Interviewer: The target is MLP-like protein 423 from pineapple, Ananas comosus: MKTMRGEVVLSIPAKKAWEMFTNNEVLSKIEPDMLASAEYIQGDGTPGSLRLFKLGPALHGYVKESMQRIEKVEPGRCMSYRVVGGELRGMYDPYRVTFSFLPVSGKENEQCIAEWKAEFEPVSPAVPPPEKAKEAALGFLKCFERSQLCI

The starting design is a 79-residue minibinder: GLEELYQKVLELIEKLGGGKLSEDQKDRTLYFVNMLSKKEYSSEEKESLYEQFKEFLRENGYSEEQVEEIISFVKKELQ

Modelled complex:
Amino acid sequence: MKTMRGEVVLSIPAKKAWEMFTNNEVLSKIEPDMLASAEYIQGDGTPGSLRLFKLGPALHGYVKESMQRIEKVEPGRCMSYRVVGGELRGMYDPYRVTFSFLPVSGKENEQCIAEWKAEFEPVSPAVPPPEKAKEAALGFLKCFERSQLCI
Amino acid sequence: GLEELYQKVLELIEKLGGGKLSEDQKDRTLYFVNMLSKKEYSSEEKESLYEQFKEFLRENGYSEEQVEEIISFVKKELQ
Repeated sequence: MKTMRGEVVLSIPAKKAWEMFTNNEVLSKIEPDMLASAEYIQGDGTPGSLRLFKLGPALHGYVKESMQRIEKVEPGRCMSYRVVGGELRGMYDPYRVTFSFLPVSGKENEQCIAEWKAEFEPVSPAVPPPEKAKEAALGFLKCFERSQLCI
Repeated sequence: GLEELYQKVLELIEKLGGGKLSEDQKDRTLYFVNMLSKKEYSSEEKESLYEQFKEFLRENGYSEEQVEEIISFVKKELQ
């Protein structure tokens, strides 16, 4: 089992980033060129829920959709899911993603660290580690700062 | 609706395979059934999804006859 990690600092509190991440109406409006829609096919975001992401045009050269079984939720902190459908599931088996939102000591009301982690096994030696998925995830997380200004 | 179709497809797959599907196999089945039920996909996109569904079934040990039976059932239910 291989692992890849990345993080970005956001100029919003961890609690706010978590609220944006777990609200599909907000999440799908942050940057539609990257994430066009998010919806639960089953459940409401608790462990066992099934979520469909449809990616936006900026990512269509790589991934168009991601169907996800939510496996773990630590409210206010992290969510882990297993990708069960879409292009990434065809590249990696398994493919698990954890998003975490961590307070910055001394700046808890101003910033957070948003972390993306993938646990994966390529389906063949020709499949590279998911650097493109990391780039997309971190770029999308950075967009969270921009959308707060309208609220 | 979709939940009923999903359960019918799962029952058929389990009957033909002689046992219970794993959680991953159930999730993969739901993925294909859900995507094939969407109205916004073109005929070409749906055919690609059907080919992926067939390949998933072959990888899990289903015979070509069993694959065709499952796919035909799904196509009929989605008419």

How does it sit?

Designer: Its second helix lies across the target's strands. Binder Asp24 forms salt bridges with target Arg82 and Arg89, and binder Asp27 with target Arg69 and Arg82. The binder's Leu30, Tyr31, Asn34 and Met35 cover a largely hydrophobic patch, and its loop residues Lys38 and Glu40 pair with target Glu39 and Lys54. All structures and outcomes here are computed, not measured, however plausible they seem.

Interviewer: What happens to binding with D24Q+M35N+E40W?

Designer: It's predicted to get much weaker, with no reliable pose. Two acids that paired with the target's basic residues disappear, and polar asparagine replaces the methionine against target Leu52. Any of these could hurt.

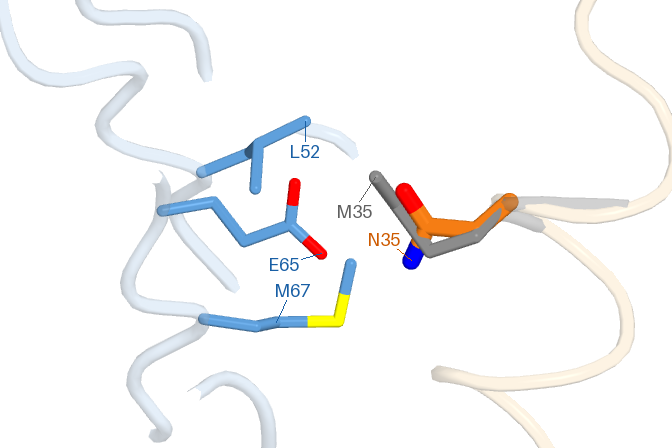
M35N, laid onto the earlier pose, near target Leu52, Glu65 and Met67; old side chains are gray, new ones orange and target residues blue. Here and below, any dashes link polar atoms that lie close in one sampled model; the text follows the consensus of the predictions, so the two can differ.

Interviewer: Does E3V+D24E+E40R give better affinity than the incumbent, our best so far?

Designer: No, far poorer predicted affinity, and the placement is uncertain. Binder Glu3 only grazed target Gln42. More likely culprits are the longer acid at 24 and an arginine where glutamate attracted target Lys54.

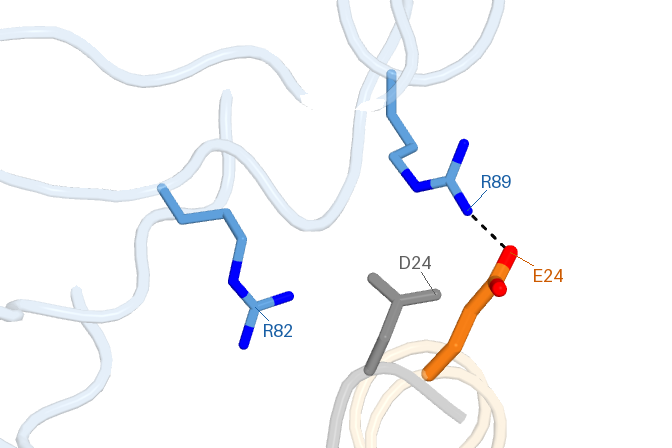
D24E beside target Arg82 and Arg89.

Interviewer: Might D27A+Y41L be expected to bind more poorly?

Designer: Yes, much poorer binding is expected, with no convincing pose. Alanine cannot bridge the target's Arg69 and Arg82. Binder Tyr41 made only glancing contacts, so I suspect the missing acid.

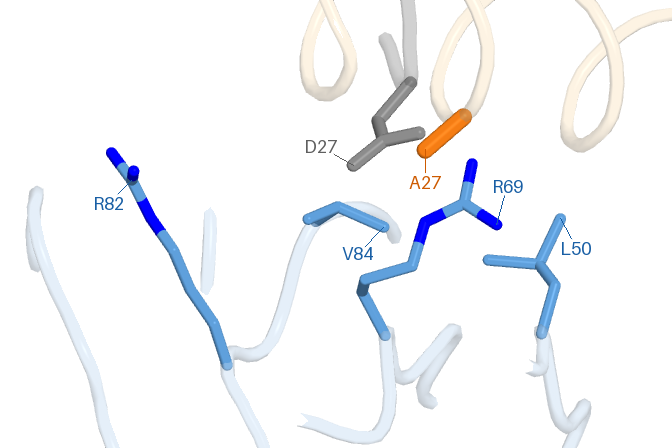
D27A near target Arg69, Arg82 and Val84.

Interviewer: D27E+K38N: good idea or bad?

Designer: Bad, by the prediction; binding drops sharply and no clear pose emerges. Glutamate keeps the charge but may overreach the target's arginines, while asparagine gives up the salt bridge to target Glu39.

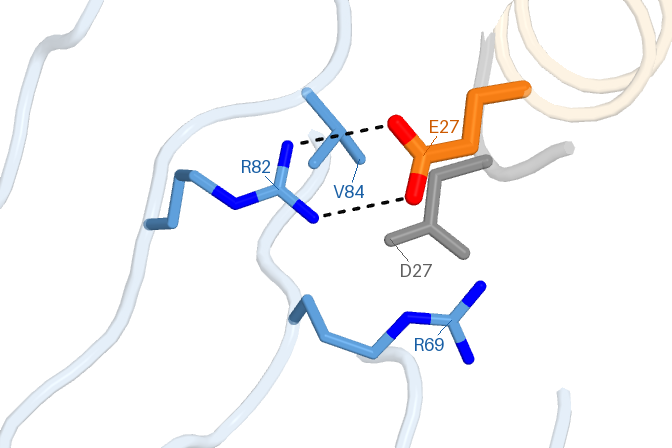
D27E with target Arg69, Arg82 and Val84.

Interviewer: Characterise the effect of D27S+Y31F.

Designer: Strongly unfavourable in the model, with no dependable placement. Serine removes the charge at 27, and phenylalanine lacks the hydroxyl of a tyrosine that hydrogen-bonded to target Glu65 and the Gly86 backbone. Their effects can't be separated here.

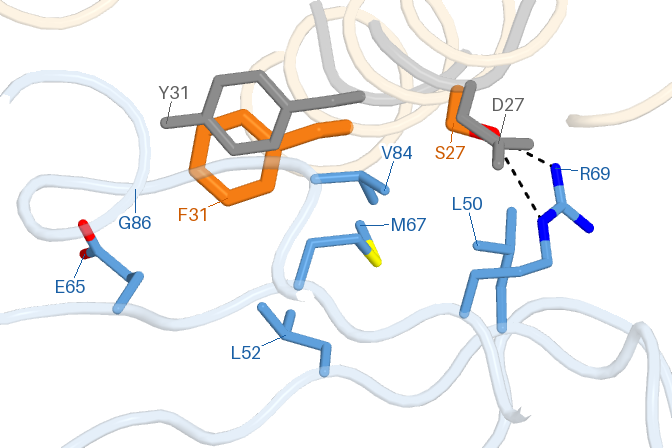
Y31F and D27S near target Glu65, Met67, Arg69 and Val84.

Interviewer: What happens with D27A+R28Q+R58K?

Designer: Predicted binding gets far weaker, and the pose is unresolved. Glutamine removes a positive charge beside target Arg89, but any relief apparently can't offset losing Asp27. Binder Arg58 had no steady target contact.

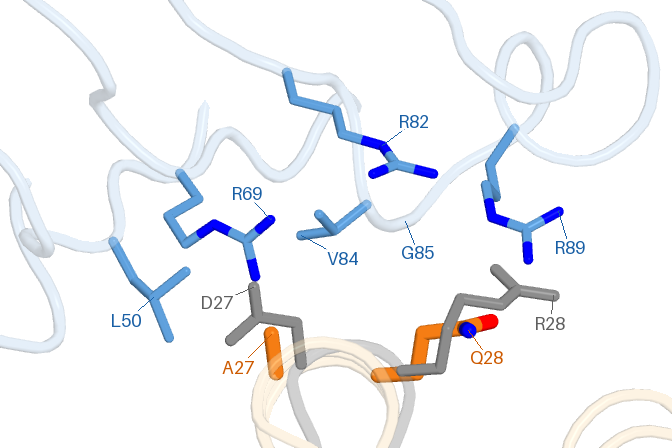
D27A and R28Q near target Arg69, Arg82 and Arg89.

Interviewer: Does D27A+R28Q+Y41L improve on the incumbent's affinity?

Designer: No, computed affinity is far poorer, again without a trustworthy pose. Neutralising binder position 28 fails to rescue D27A+Y41L, which also points toward Asp27's salt bridges.

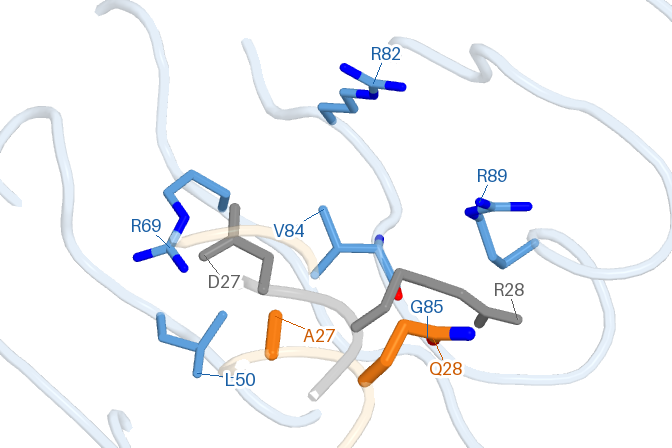
D27A and R28Q with target Arg69, Arg82, Val84 and Arg89.

Interviewer: Might E3P+D27K+M35E bind more poorly?

Designer: Yes, far poorer binding is expected, with no settled placement. Lysine would face two target arginines, and the new glutamate would meet target Leu52 and Glu65. Proline may also disturb the binder's first helix.

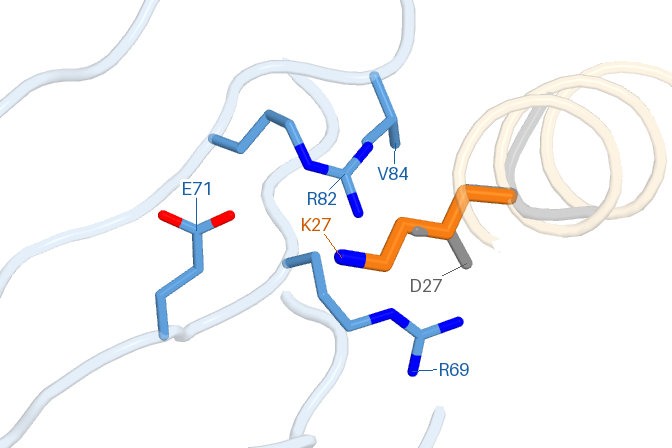
D27K, laid onto the earlier pose, near target Arg69, Glu71 and Arg82.

Interviewer: R28E+M35L+K38R: good idea or bad?

Designer: Good; predicted affinity rises, making this the incumbent. Binder Glu28 turns a like-charge encounter with target Arg89 into a salt bridge. Leu35 still rests on target Leu52 and Glu65, and Arg38 keeps the bridge to target Glu39, though close to target Lys54.

Binder Tyr41 gains packing on target Glu65, while binder Asp24 loses its Arg89 bridge and Tyr31 its Glu65 hydrogen bond. The charge reversal is an appealing explanation, but it isn't isolated.

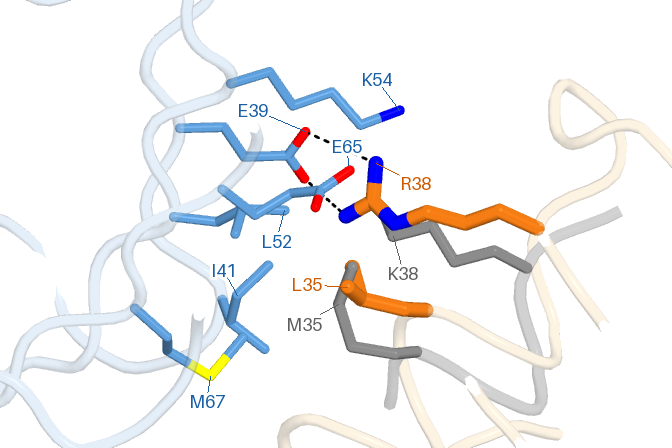
K38R and M35L near target Glu39, Leu52, Lys54 and Glu65.

Interviewer: Characterise the effect of Y31H+N34K.

Designer: Very unfavourable: modelled binding suffers and no firm pose remains. Both binder residues lay against target Met67, with tyrosine also covering Gly85 and Gly86. A smaller polar ring and a charged lysine probably suit that surface poorly.

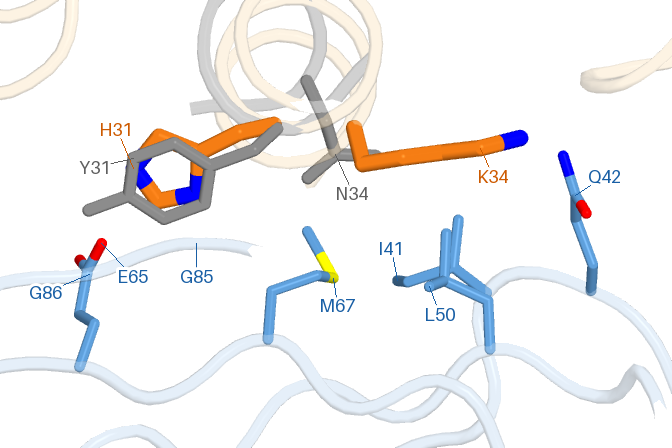
Y31H and N34K near target Ile41, Met67, Gly85 and Gly86.

Interviewer: What happens if we go with Y31F+Q52R?

Designer: Predicted binding improves, so both swaps carry forward. Phe31 gives up the backbone hydrogen bond to target Gly86 but packs against target Glu65, Met67, Gly85 and Gly86. Binder position 52, on the third helix, previously had no steady contact; as arginine it bridges to target Glu65 and Glu87. Binder Tyr41 loses its Glu65 packing.

Either swap could supply the gain, but the hydroxyl is evidently dispensable here, suggesting D27S was the earlier problem.

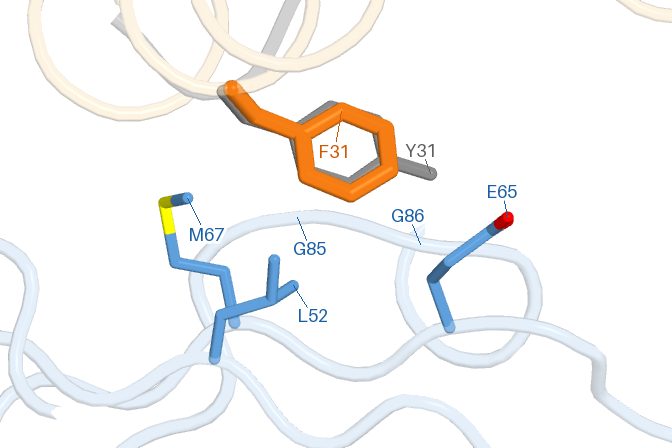
Y31F against target Glu65, Met67, Gly85 and Gly86.

Interviewer: Does D24N+E28H+N34H give better affinity?

Designer: No, much poorer predicted affinity, although a pose survives. Positions 24 and 28 lose their bridges to target Arg82 and Arg89, leaving Asn24 skimming the surface and His28 merely resting on Arg89. Binder Arg52 loses both its bridges too. His34 gains packing on target Ile41 and Met67, apparently too little to compensate.

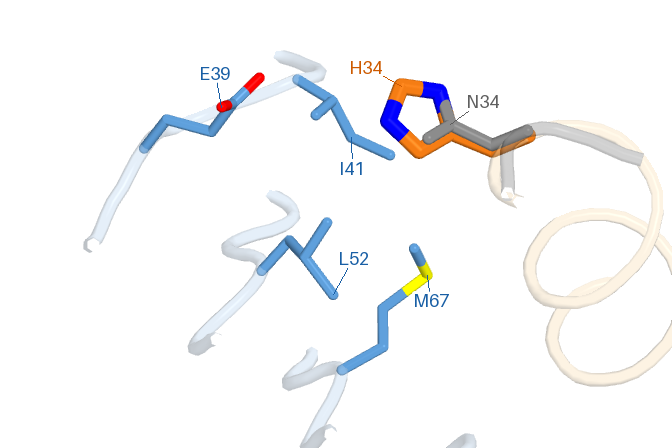
N34H near target Ile41, Leu52 and Met67.

Interviewer: Might E28R+L30F+R52L be expected to bind more poorly?

Designer: Yes, considerably poorer binding is expected, with no credible pose. Arginine again faces target Arg89, leucine can't pair with target Glu65 or Glu87, and phenylalanine may crowd target Leu50.

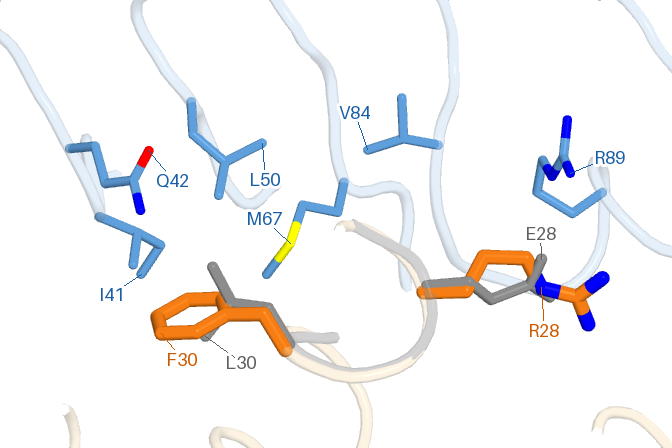
E28R and L30F, laid onto the earlier pose, near target Leu50 and Arg89.

Interviewer: G1S+S43E: good idea or bad?

Designer: Neither, really; predicted binding holds about steady. Neither the binder's first residue nor position 43 in its third helix has lasting target contact, before or after. The incumbent stays.

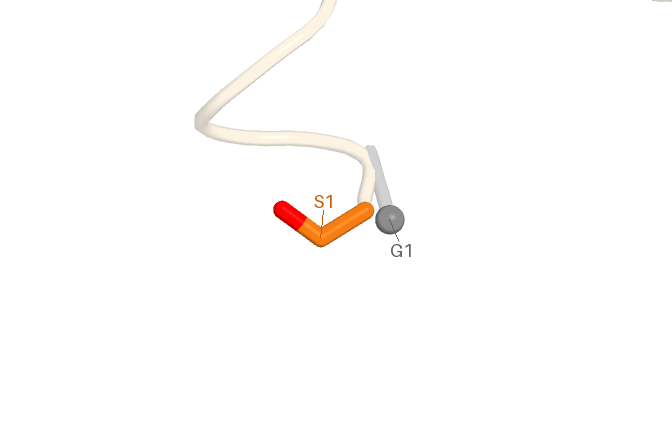
G1S, with no target residue close enough to draw.

Interviewer: Characterise the effect of D27Q+R38P+E40D.

Designer: Heavily unfavourable in the prediction, with the placement in doubt. Glutamine and proline forfeit salt bridges to target Arg69, Arg82 and Glu39. The shorter aspartate may also fall short of target Lys54.

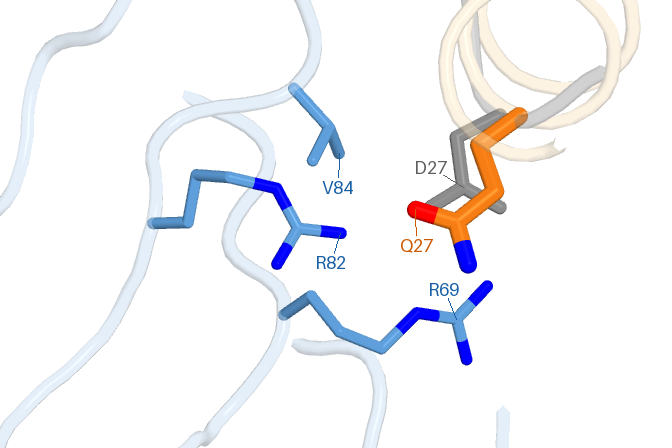
D27Q, laid onto the earlier pose, near target Arg69, Arg82 and Val84.

Interviewer: What happens with E28K+L35I+E40A?

Designer: Binding is predicted to weaken greatly, with no reliable pose. Lysine should repel target Arg89, and alanine abandons target Lys54. Isoleucine stays hydrophobic, though its branching might fit target Leu52 differently.

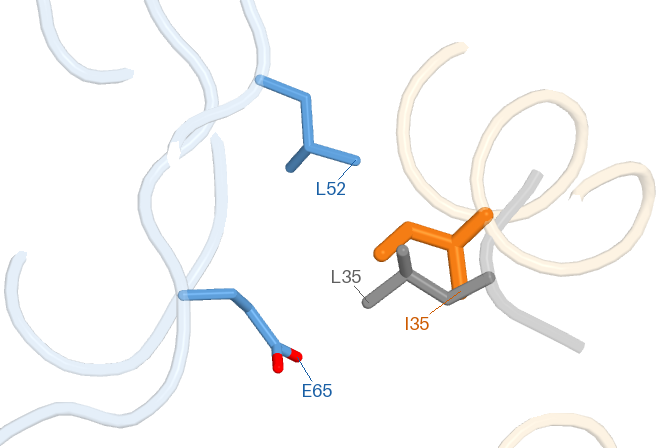
L35I beside target Leu52 and Glu65.

Interviewer: Does D27N+N34Q+R38Y give better affinity?

Designer: No, computed affinity is far poorer and the pose uncertain. Asparagine keeps Asp27's shape without its charge, and tyrosine can't form Arg38's bridge to target Glu39. Binder Asn34 made only light contact, so the lost charges look more important.

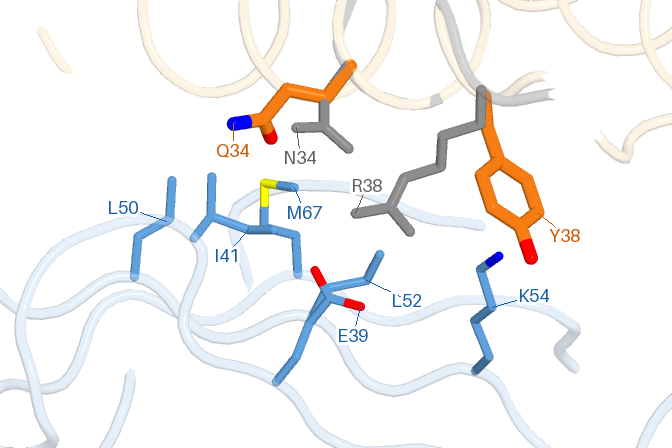
R38Y and N34Q, laid onto the earlier pose, near target Glu39, Ile41 and Leu52.

Interviewer: Might G1S+L30V+E55K bind more poorly?

Designer: No; it's predicted to bind better, and becomes the incumbent. Binder Leu30 packed against target Leu50, whereas the smaller valine just brushes Ile41 and Leu50. Binder positions 1 and 55 make no steady target contact either way. The contacts don't explain this gain.

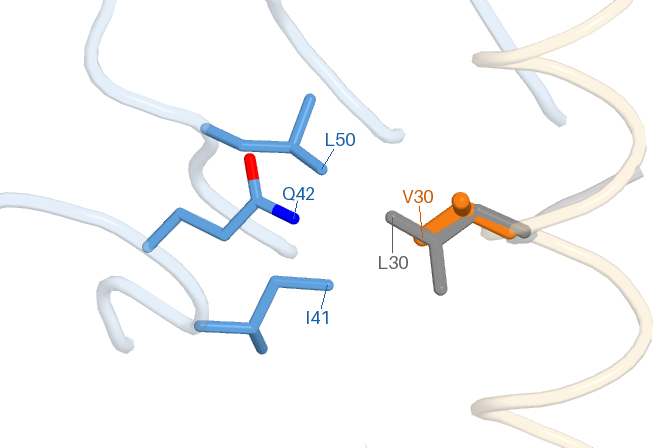
L30V near target Ile41, Gln42 and Leu50.

Interviewer: E3K+E40R+R52H: good idea or bad?

Designer: Bad; predicted binding drops steeply, leaving no clear pose. Binder Glu3 had been hydrogen-bonding to target Gln42, while binder Arg52 now only grazed target Glu65, Gly86 and Glu87. Reversing Glu40's charge beside target Lys54 is a likely contributor.

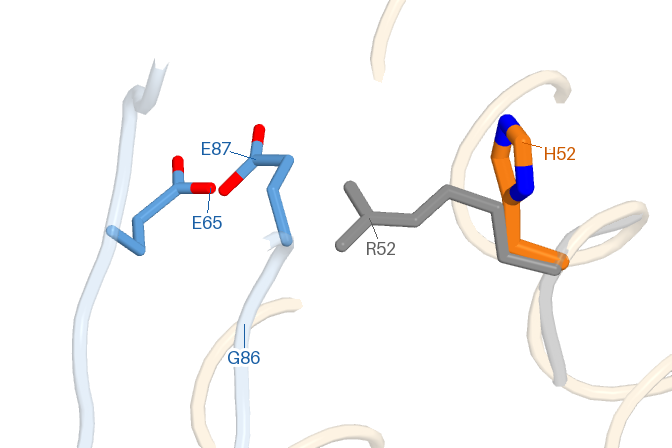
R52H, laid onto the earlier pose, near target Glu65, Gly86 and Glu87.

Interviewer: Which design comes out best?

Designer: The incumbent carrying G1S+R28E+L30V+Y31F+M35L+K38R+Q52R+E55K, predicted to bind far better than the start, with a confidently modelled interface: SLEELYQKVLELIEKLGGGKLSEDQKDETVFFVNLLSRKEYSSEEKESLYERFKKFLRENGYSEEQVEEIISFVKKELQ

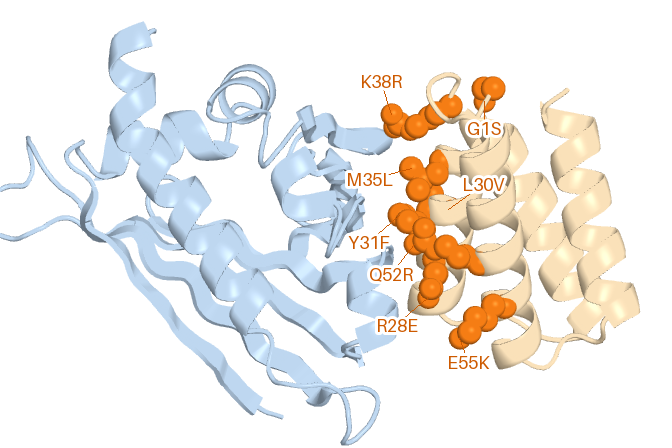
The final complex, with the target pale blue, the binder pale orange and side chains that differ from the start as orange spheres.

Interviewer: What does this target want from a binder?

Designer: The predictions favour acids facing its arginines: binder Asp24 with Arg82, Asp27 with Arg69, and Glu28 with Arg89. Next they favour hydrophobic packing, with binder Phe31 over target Met67, Gly85 and Gly86, and Leu35 on target Leu52. Binder Asn34 rests on target Ile41, and small Val30 is accommodated.

In the binder's loop, they favour a positive residue at 38 for target Glu39 and glutamate at 40 for target Lys54, with Tyr41 packing on Lys54 and hydrogen-bonding to Glu65. Binder Arg52 can reach the target's acids, though those bridges don't persist.

They argue against positive charge at binder positions 27, 28 or 40, and against polar replacements at 35. Every variant altering Asp24, Asp27 or Glu40 fares far worse in the predictions, even with the charge preserved. Swaps always come in groups, though, so each preference remains an inference.